# A nanobody on the strands of an Ig-like domain

The binder covers a stretch of β-strand surface on an Ig-like domain-containing protein from Araneoidea spiders. This surface offers exposed backbone, acidic side chains and a hydrophobic patch. All structures and outcomes here come from computational modelling of the interface, not from measurement.

Target: MKTVQFECEAKGSRPPAIISWRKGSYKLKNAETRVSAQGNVTTSTLTITATSDDNGKFLYCQADNPAIPGSAIEDGWKLDVHCR

Starting nanobody: QVQLVESGGGLVQAGGSLRLSCAASGNLYNIYSVGWYRQTPGSQRELVATISDAKYFGAGNTNYVDSVKGRFTISGDNAKNTVYLQMSSLKPEDTAVYYCNLKKSPRGRFMRISYWGQGTQVTVSS

Predicted complex (target, then binder):
């Protein structure tokens, strides 16, 4: 098992962006979210314990401006979990 | 994956100096930033110094928390994949566990992967 930390950063959204996470099709919870003092940068930090079952799955974060329907953008990273 | 190994911590009298080292190994492509954070019990880990917008450990923009400006210097050595924190004029309030951090930004988008070392204790006595 490995503990891995990911961050997603959304700039320029007013109101502050909502960041959500999923692994494959499963939504993840318990990310920490911070908003900058100016309200224009949102950072979400997710710590996961990756197992070999995660190898090849994609971790996604989605940043959404809640005031603008259809505004969501996404970034993804392929998990590469090899036995040590 | 990336492994980070810190060294150079210890006990030092106020006014003294220490140099922390962080040797990185593994997959070192797409580095977004490298740097040092510190943490005292009961507090969140705080930024001390970073090098950002660098291909490797040696070139980029440095940033320091105000309380260490003029006393601490971050630098790097690409040949050794190592980042350093030179600490001078140490004060008791600099006492903390110091952590090396490396962040990668795959494809330059907005997701980043953070790697942390295990930390090295710095204790400054009066």

Numbering runs sequentially along each chain, without an antibody scheme. All swaps and all residues numbered above 100 belong to the binder; other residues are the target's unless stated.

The binder's CDR3 loop makes most of the contact. Its F110, R112 and S114 form backbone hydrogen bonds with E9, E7 and Q5, like an added strand. Each design is built on and compared with the best so far, called the reference, which is initially the starting nanobody.

## CDR3 along the strands

With P106L+F110V, the binder's predicted hold loosens. In the reference, P106 rests against W77, and F110 lies across C8, C61, I73, E74 and D75. Valine may be too short to cover that patch, but the model cannot place this design reliably, and neither swap is tested alone.

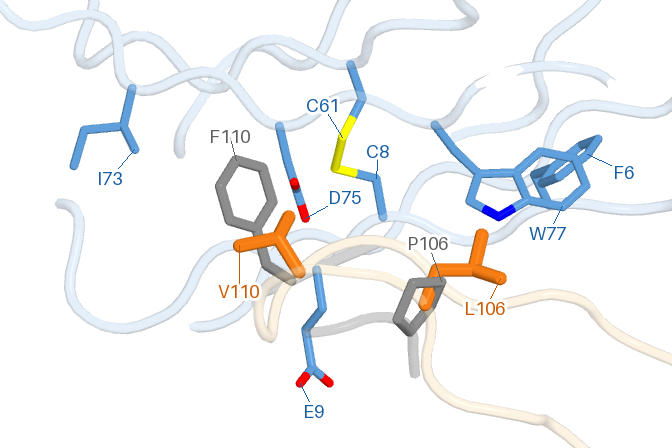
P106L+F110V near the target's C8, C61 and W77, with old side chains gray, new ones orange and target residues blue. In every panel, a dashed line is a polar contact in that particular model; a bond that most other predictions lack is treated as absent in the text.

The Y32H+R109H change seems to help predicted binding, and this design becomes the reference. Position 32, in the binder's CDR1, has no lasting target contact before or after. R109 forms a salt bridge with D75 and a hydrogen bond to the E74 backbone, whereas H109 packs against D75 and hydrogen-bonds to it.

Nearby, M111 trades contact with Y60 for W21 and L59, and R112 gains a salt bridge to E7. The compact histidine may let the loop settle better, though the two swaps share the credit.

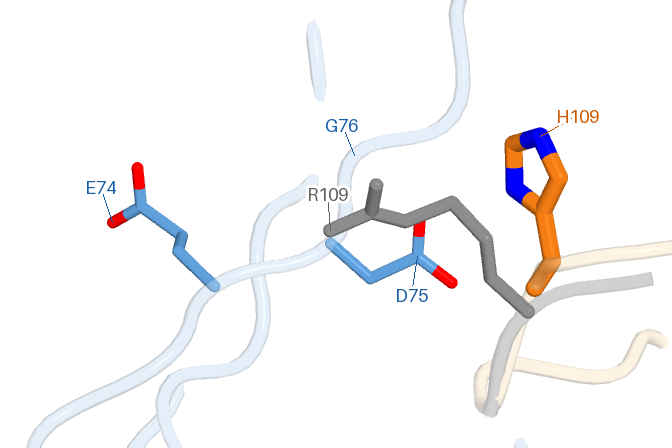
R109H beside the target's E74, D75 and G76.

K104R+P106V+R112A is expected to come out far behind the reference. K104 only grazes W77 and P106 packs against it, while R112 forms salt bridges with E7 and E9. No dependable pose emerges. Alanine cannot pair with those acids, which is a plausible cause, but the other swaps may contribute.

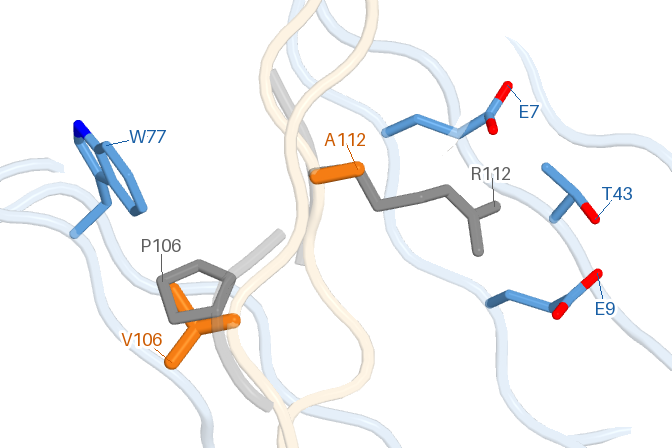
R112A and P106V with the target's E7, E9 and W77.

## The patch around C8 and C61

The sequence containing F110L alone binds more loosely in the model. Leucine keeps the backbone hydrogen bonds to E9 and D75 and still touches C8, C61, I73 and D75, but loses the ring's packing against E9 and E74. This suggests that reach across the patch matters as well as hydrophobicity.

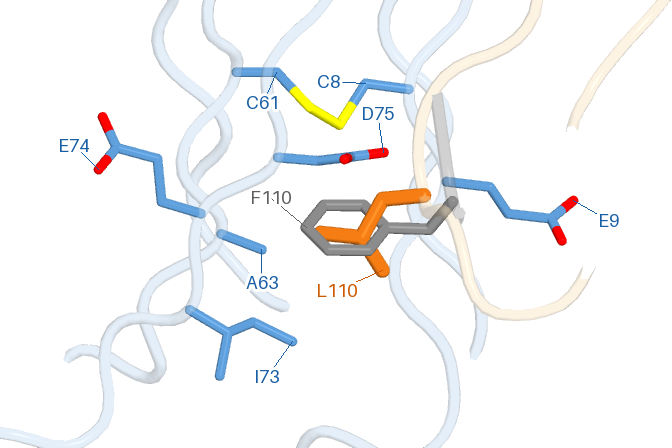
F110L among the target's C8, E9, C61, I73 and E74.

F110Y+R112L+I113V renders the binder far less sticky in the prediction, and its position on the target becomes uncertain. Tyrosine adds a hydroxyl to a well-packed ring, leucine removes the charge facing E7 and E9, and valine shortens a side chain that lies against V4, F6 and W77. Any of these could be costly.

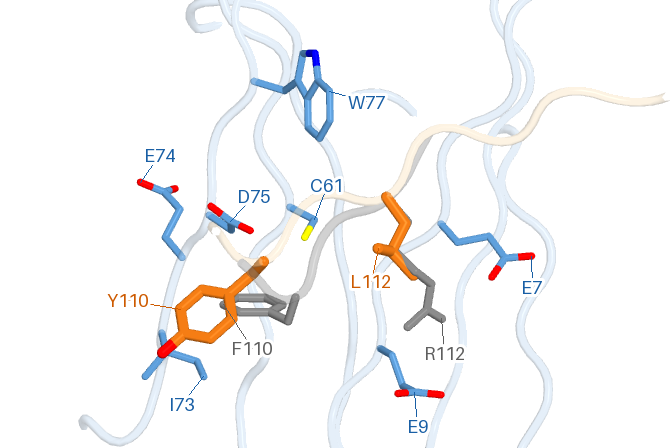
F110Y and R112L overlaid on the reference pose, near the target's E7, E9 and I73.

With S105D+F110G+S114N on the binder, computed binding falls sharply and no trustworthy pose remains. S105 merely brushes W77, while S114 packs against Q5 and hydrogen-bonds to it. Glycine at 110 removes the side chain covering C8 and C61 and makes the backbone more flexible, so it is a natural suspect.

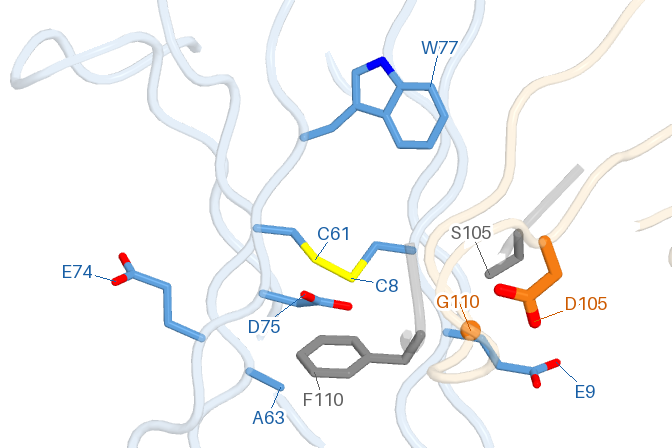
F110G and S105D near the target's C8, C61 and W77.

## The acidic residues E7 and D75

With K103E+S114N, the predicted hold loosens greatly. In the reference, K103 packs against E7 and forms a salt bridge with it. Glutamate would replace that attraction with repulsion. This is a likely explanation, but there is no reliable structure to check, and the contact of S114 with Q5 is altered too.

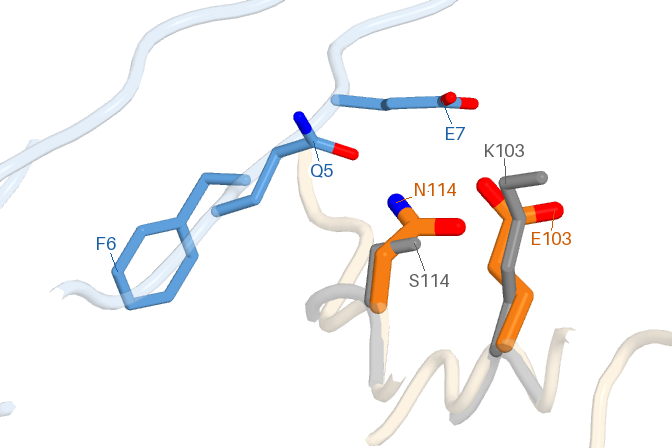
K103E and S114N overlaid on the reference pose, beside the target's Q5, F6 and E7.

The H109K change seems to hurt predicted binding. Lysine still lies against D75, but loses histidine's hydrogen bond and forms no salt bridge in return. Elsewhere, S114 loses its side-chain hydrogen bond to Q5, and M111 regains contact with Y60. A positive charge near an acid is apparently not enough; placement of the hydrogen-bonding group seems to matter more.

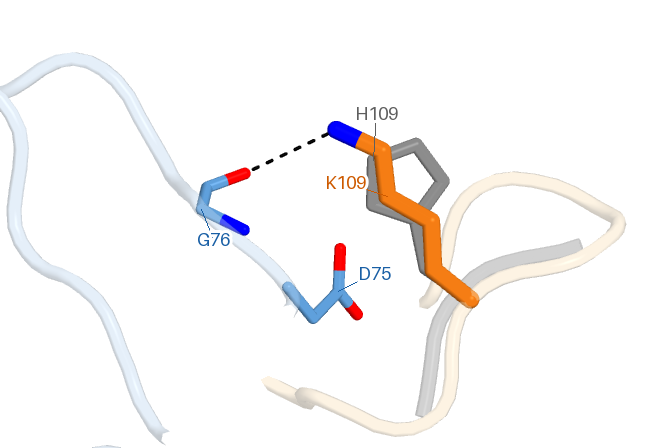
H109K beside the target's D75 and G76.

## The hydrophobic face around W77

F110L+M111G should come out far behind the reference in binding. M111 nestles among F6, W21, L59, C61, D75, G76 and W77, and glycine has no side chain to put there. F110L alone costs less and retains a pose, whereas this pair has no credible one. The additional loss therefore points to position 111 as an anchor.

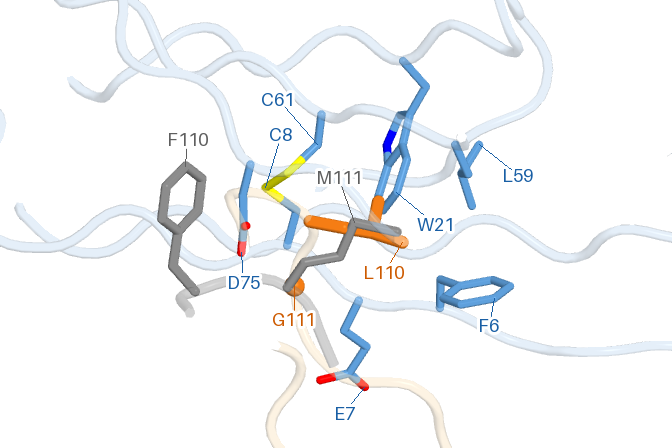
F110L and M111G overlaid on the reference pose, among the target's F6, C8, W21 and C61.

The sequence containing P106M+I113M is predicted to bind more loosely. M113 touches V4, F6 and W77 just as isoleucine does, but M106 only skims W77, where proline packs against it. Losing the rigidity of proline or the strand-favoring branch of isoleucine could matter, and this design cannot separate them.

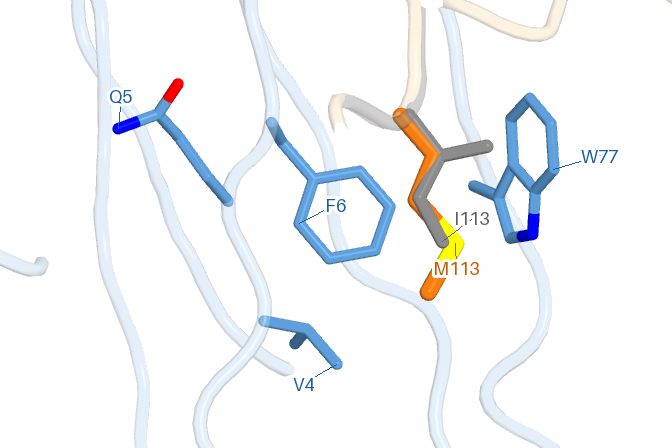
I113M against the target's V4, F6 and W77.

## The strand from Q5 to E9

S114G renders the binder less sticky in the model. The backbone hydrogen bond with Q5 survives, but the serine side chain's hydrogen bond and packing disappear. Backbone pairing alone seems to leave this site underused, and glycine is also a poor strand former.

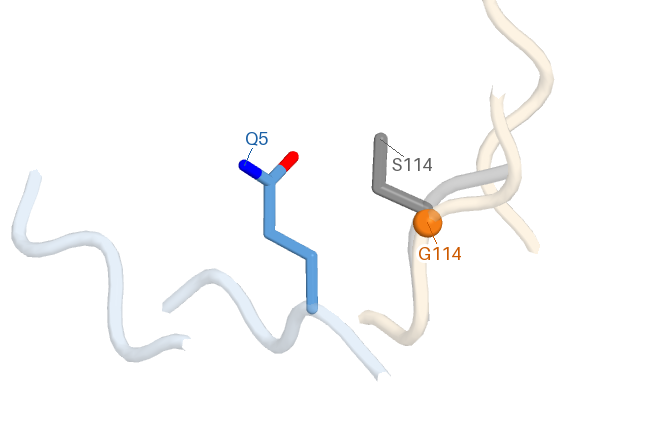
S114G next to the target's Q5.

With K103Y+P106F+S114G on the binder, predicted binding drops steeply and the pose is unresolved. S114G alone is milder, so the extra damage probably comes from one or both aromatic swaps. Tyrosine cannot reproduce the K103 salt bridge to E7, and phenylalanine puts a bulky ring where proline meets W77.

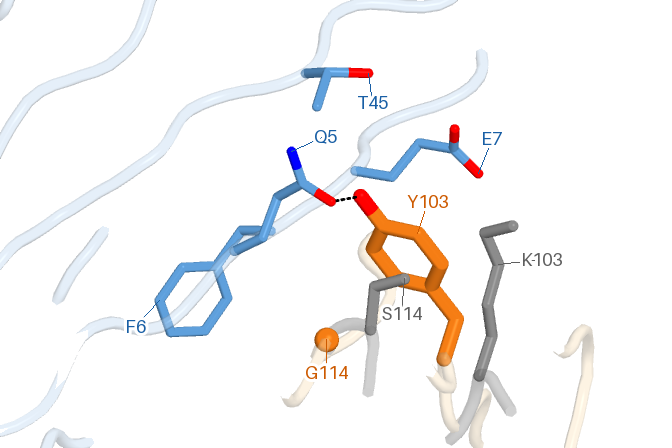
K103Y and S114G near the target's Q5, F6 and E7.

With S105D+F110R+S114N, the modelled hold loosens. R110 keeps the backbone hydrogen bonds to E9 and D75 but packs only against E9, abandoning the hydrophobic patch. D105 makes no lasting contact, and N114 retains the Q5 contacts and adds a hydrogen bond to E7. R107 gains a hydrogen bond to the G76 backbone, while I113 loses touch with V4.

This design differs from S105D+F110G+S114N only at 110, and it loses less and keeps its pose. Even a charged side chain there appears preferable to none.

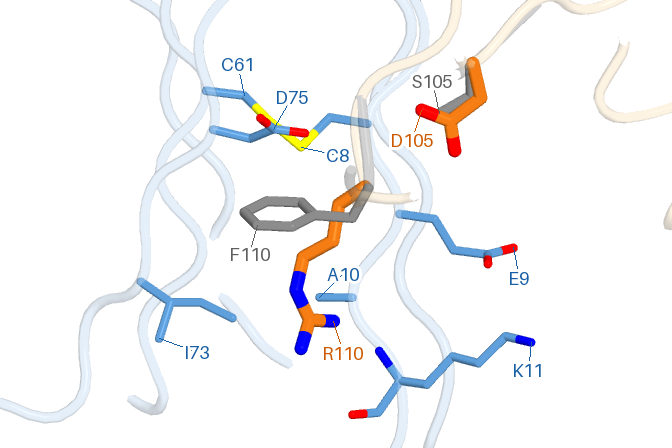
F110R and S105D with the target's C8, E9, C61 and D75.

The S114I change seems to help computed binding, and it is carried into the new reference. Isoleucine gives up serine's side-chain hydrogen bond to Q5, keeps the backbone one, and extends the packing from Q5 to F6 and E7. A β-branched side chain suits a strand, and the broader contact apparently outweighs the lost polar interaction.

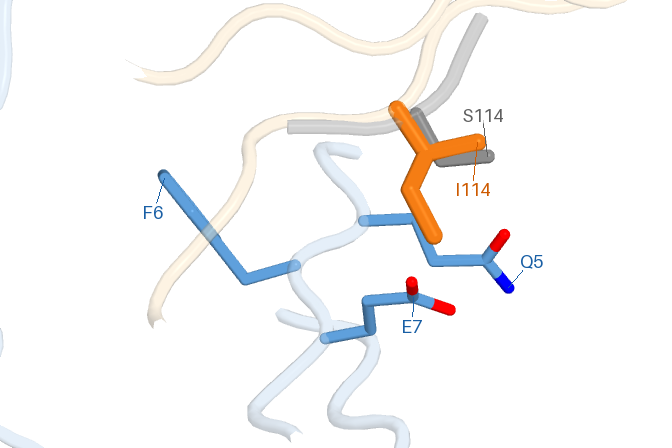
S114I along the target's Q5, F6 and E7.

## The center and end of CDR3

F110L+I114F is expected to fall far behind the reference, and the model finds no convincing pose. Leucine at 110 is already known to trim contact with the patch, but on the earlier reference it costs less than this. The rigid ring at 114 may add to the loss by fitting poorly where isoleucine lies along Q5, F6 and E7.

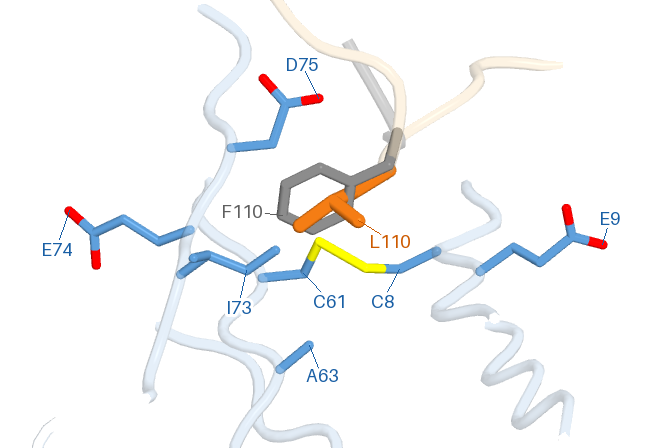
F110L near the target's C8, C61, I73 and E74.

The sequence containing S105G+F110M+M111I is predicted to bind more tightly and becomes the reference. G105, like serine, hardly meets W77. M110 loses contact with C61 but gains E9, and keeps C8, I73, E74, D75 and its backbone hydrogen bonds. I111 stays against W21, C61, D75, G76 and W77 while releasing F6 and L59.

Elsewhere, the binder's Q1 gains a hydrogen bond to the target's K2, and P106 no longer packs against W77. Flexible methionine beside strand-favoring isoleucine may fit well, but the contacts do not clearly explain the gain, and no single swap can claim it.

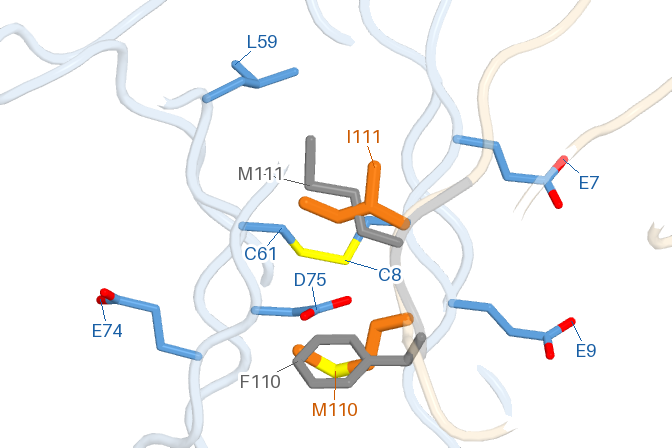
F110M and M111I among the target's C8, E9, C61 and D75.

## What this surface asks of a binder

The best design carries Y32H+S105G+R109H+F110M+M111I+S114I. It has a confidently modelled interface and is predicted to bind far better than the starting nanobody.

Final nanobody: QVQLVESGGGLVQAGGSLRLSCAASGNLYNIHSVGWYRQTPGSQRELVATISDAKYFGAGNTNYVDSVKGRFTISGDNAKNTVYLQMSSLKPEDTAVYYCNLKKGPRGHMIRIIYWGQGTQVTVSS

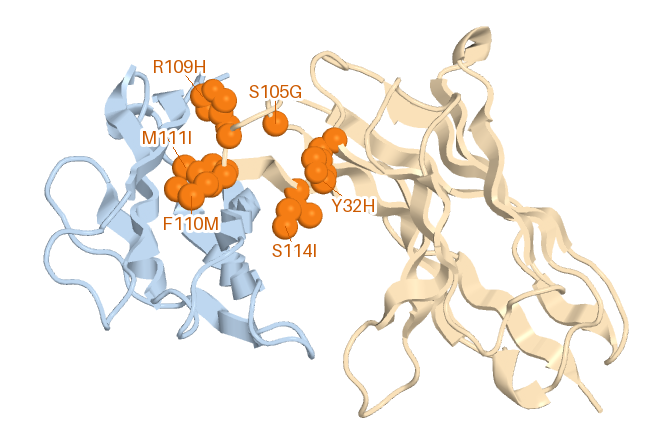
The whole final complex, with the target pale blue, the binder pale orange and side chains that differ from the start as orange spheres.

The predictions favor a CDR3 that pairs its backbone with Q5, E7 and E9 and presents hydrophobic side chains along that strand. Position 110 suits a residue long enough to reach from C8 to E74, such as phenylalanine or, alongside I111, methionine. Position 111 needs hydrophobic bulk against W21, C61 and W77. Isoleucine serves at 113, over V4, F6 and W77, and does better than serine or glycine at 114.

Around this core, the predictions favor histidine at 109 for hydrogen bonding to D75, and keeping K103 and R112 opposite the acidic E7 and E9. The case for those two charges, and for keeping P106, rests only on combined swaps. The models argue against glycine at 110, 111 or 114, leucine at 110 and lysine at 109. Less certainly, they also disfavor arginine at 110, an acid at 103 and an aromatic ring at 114.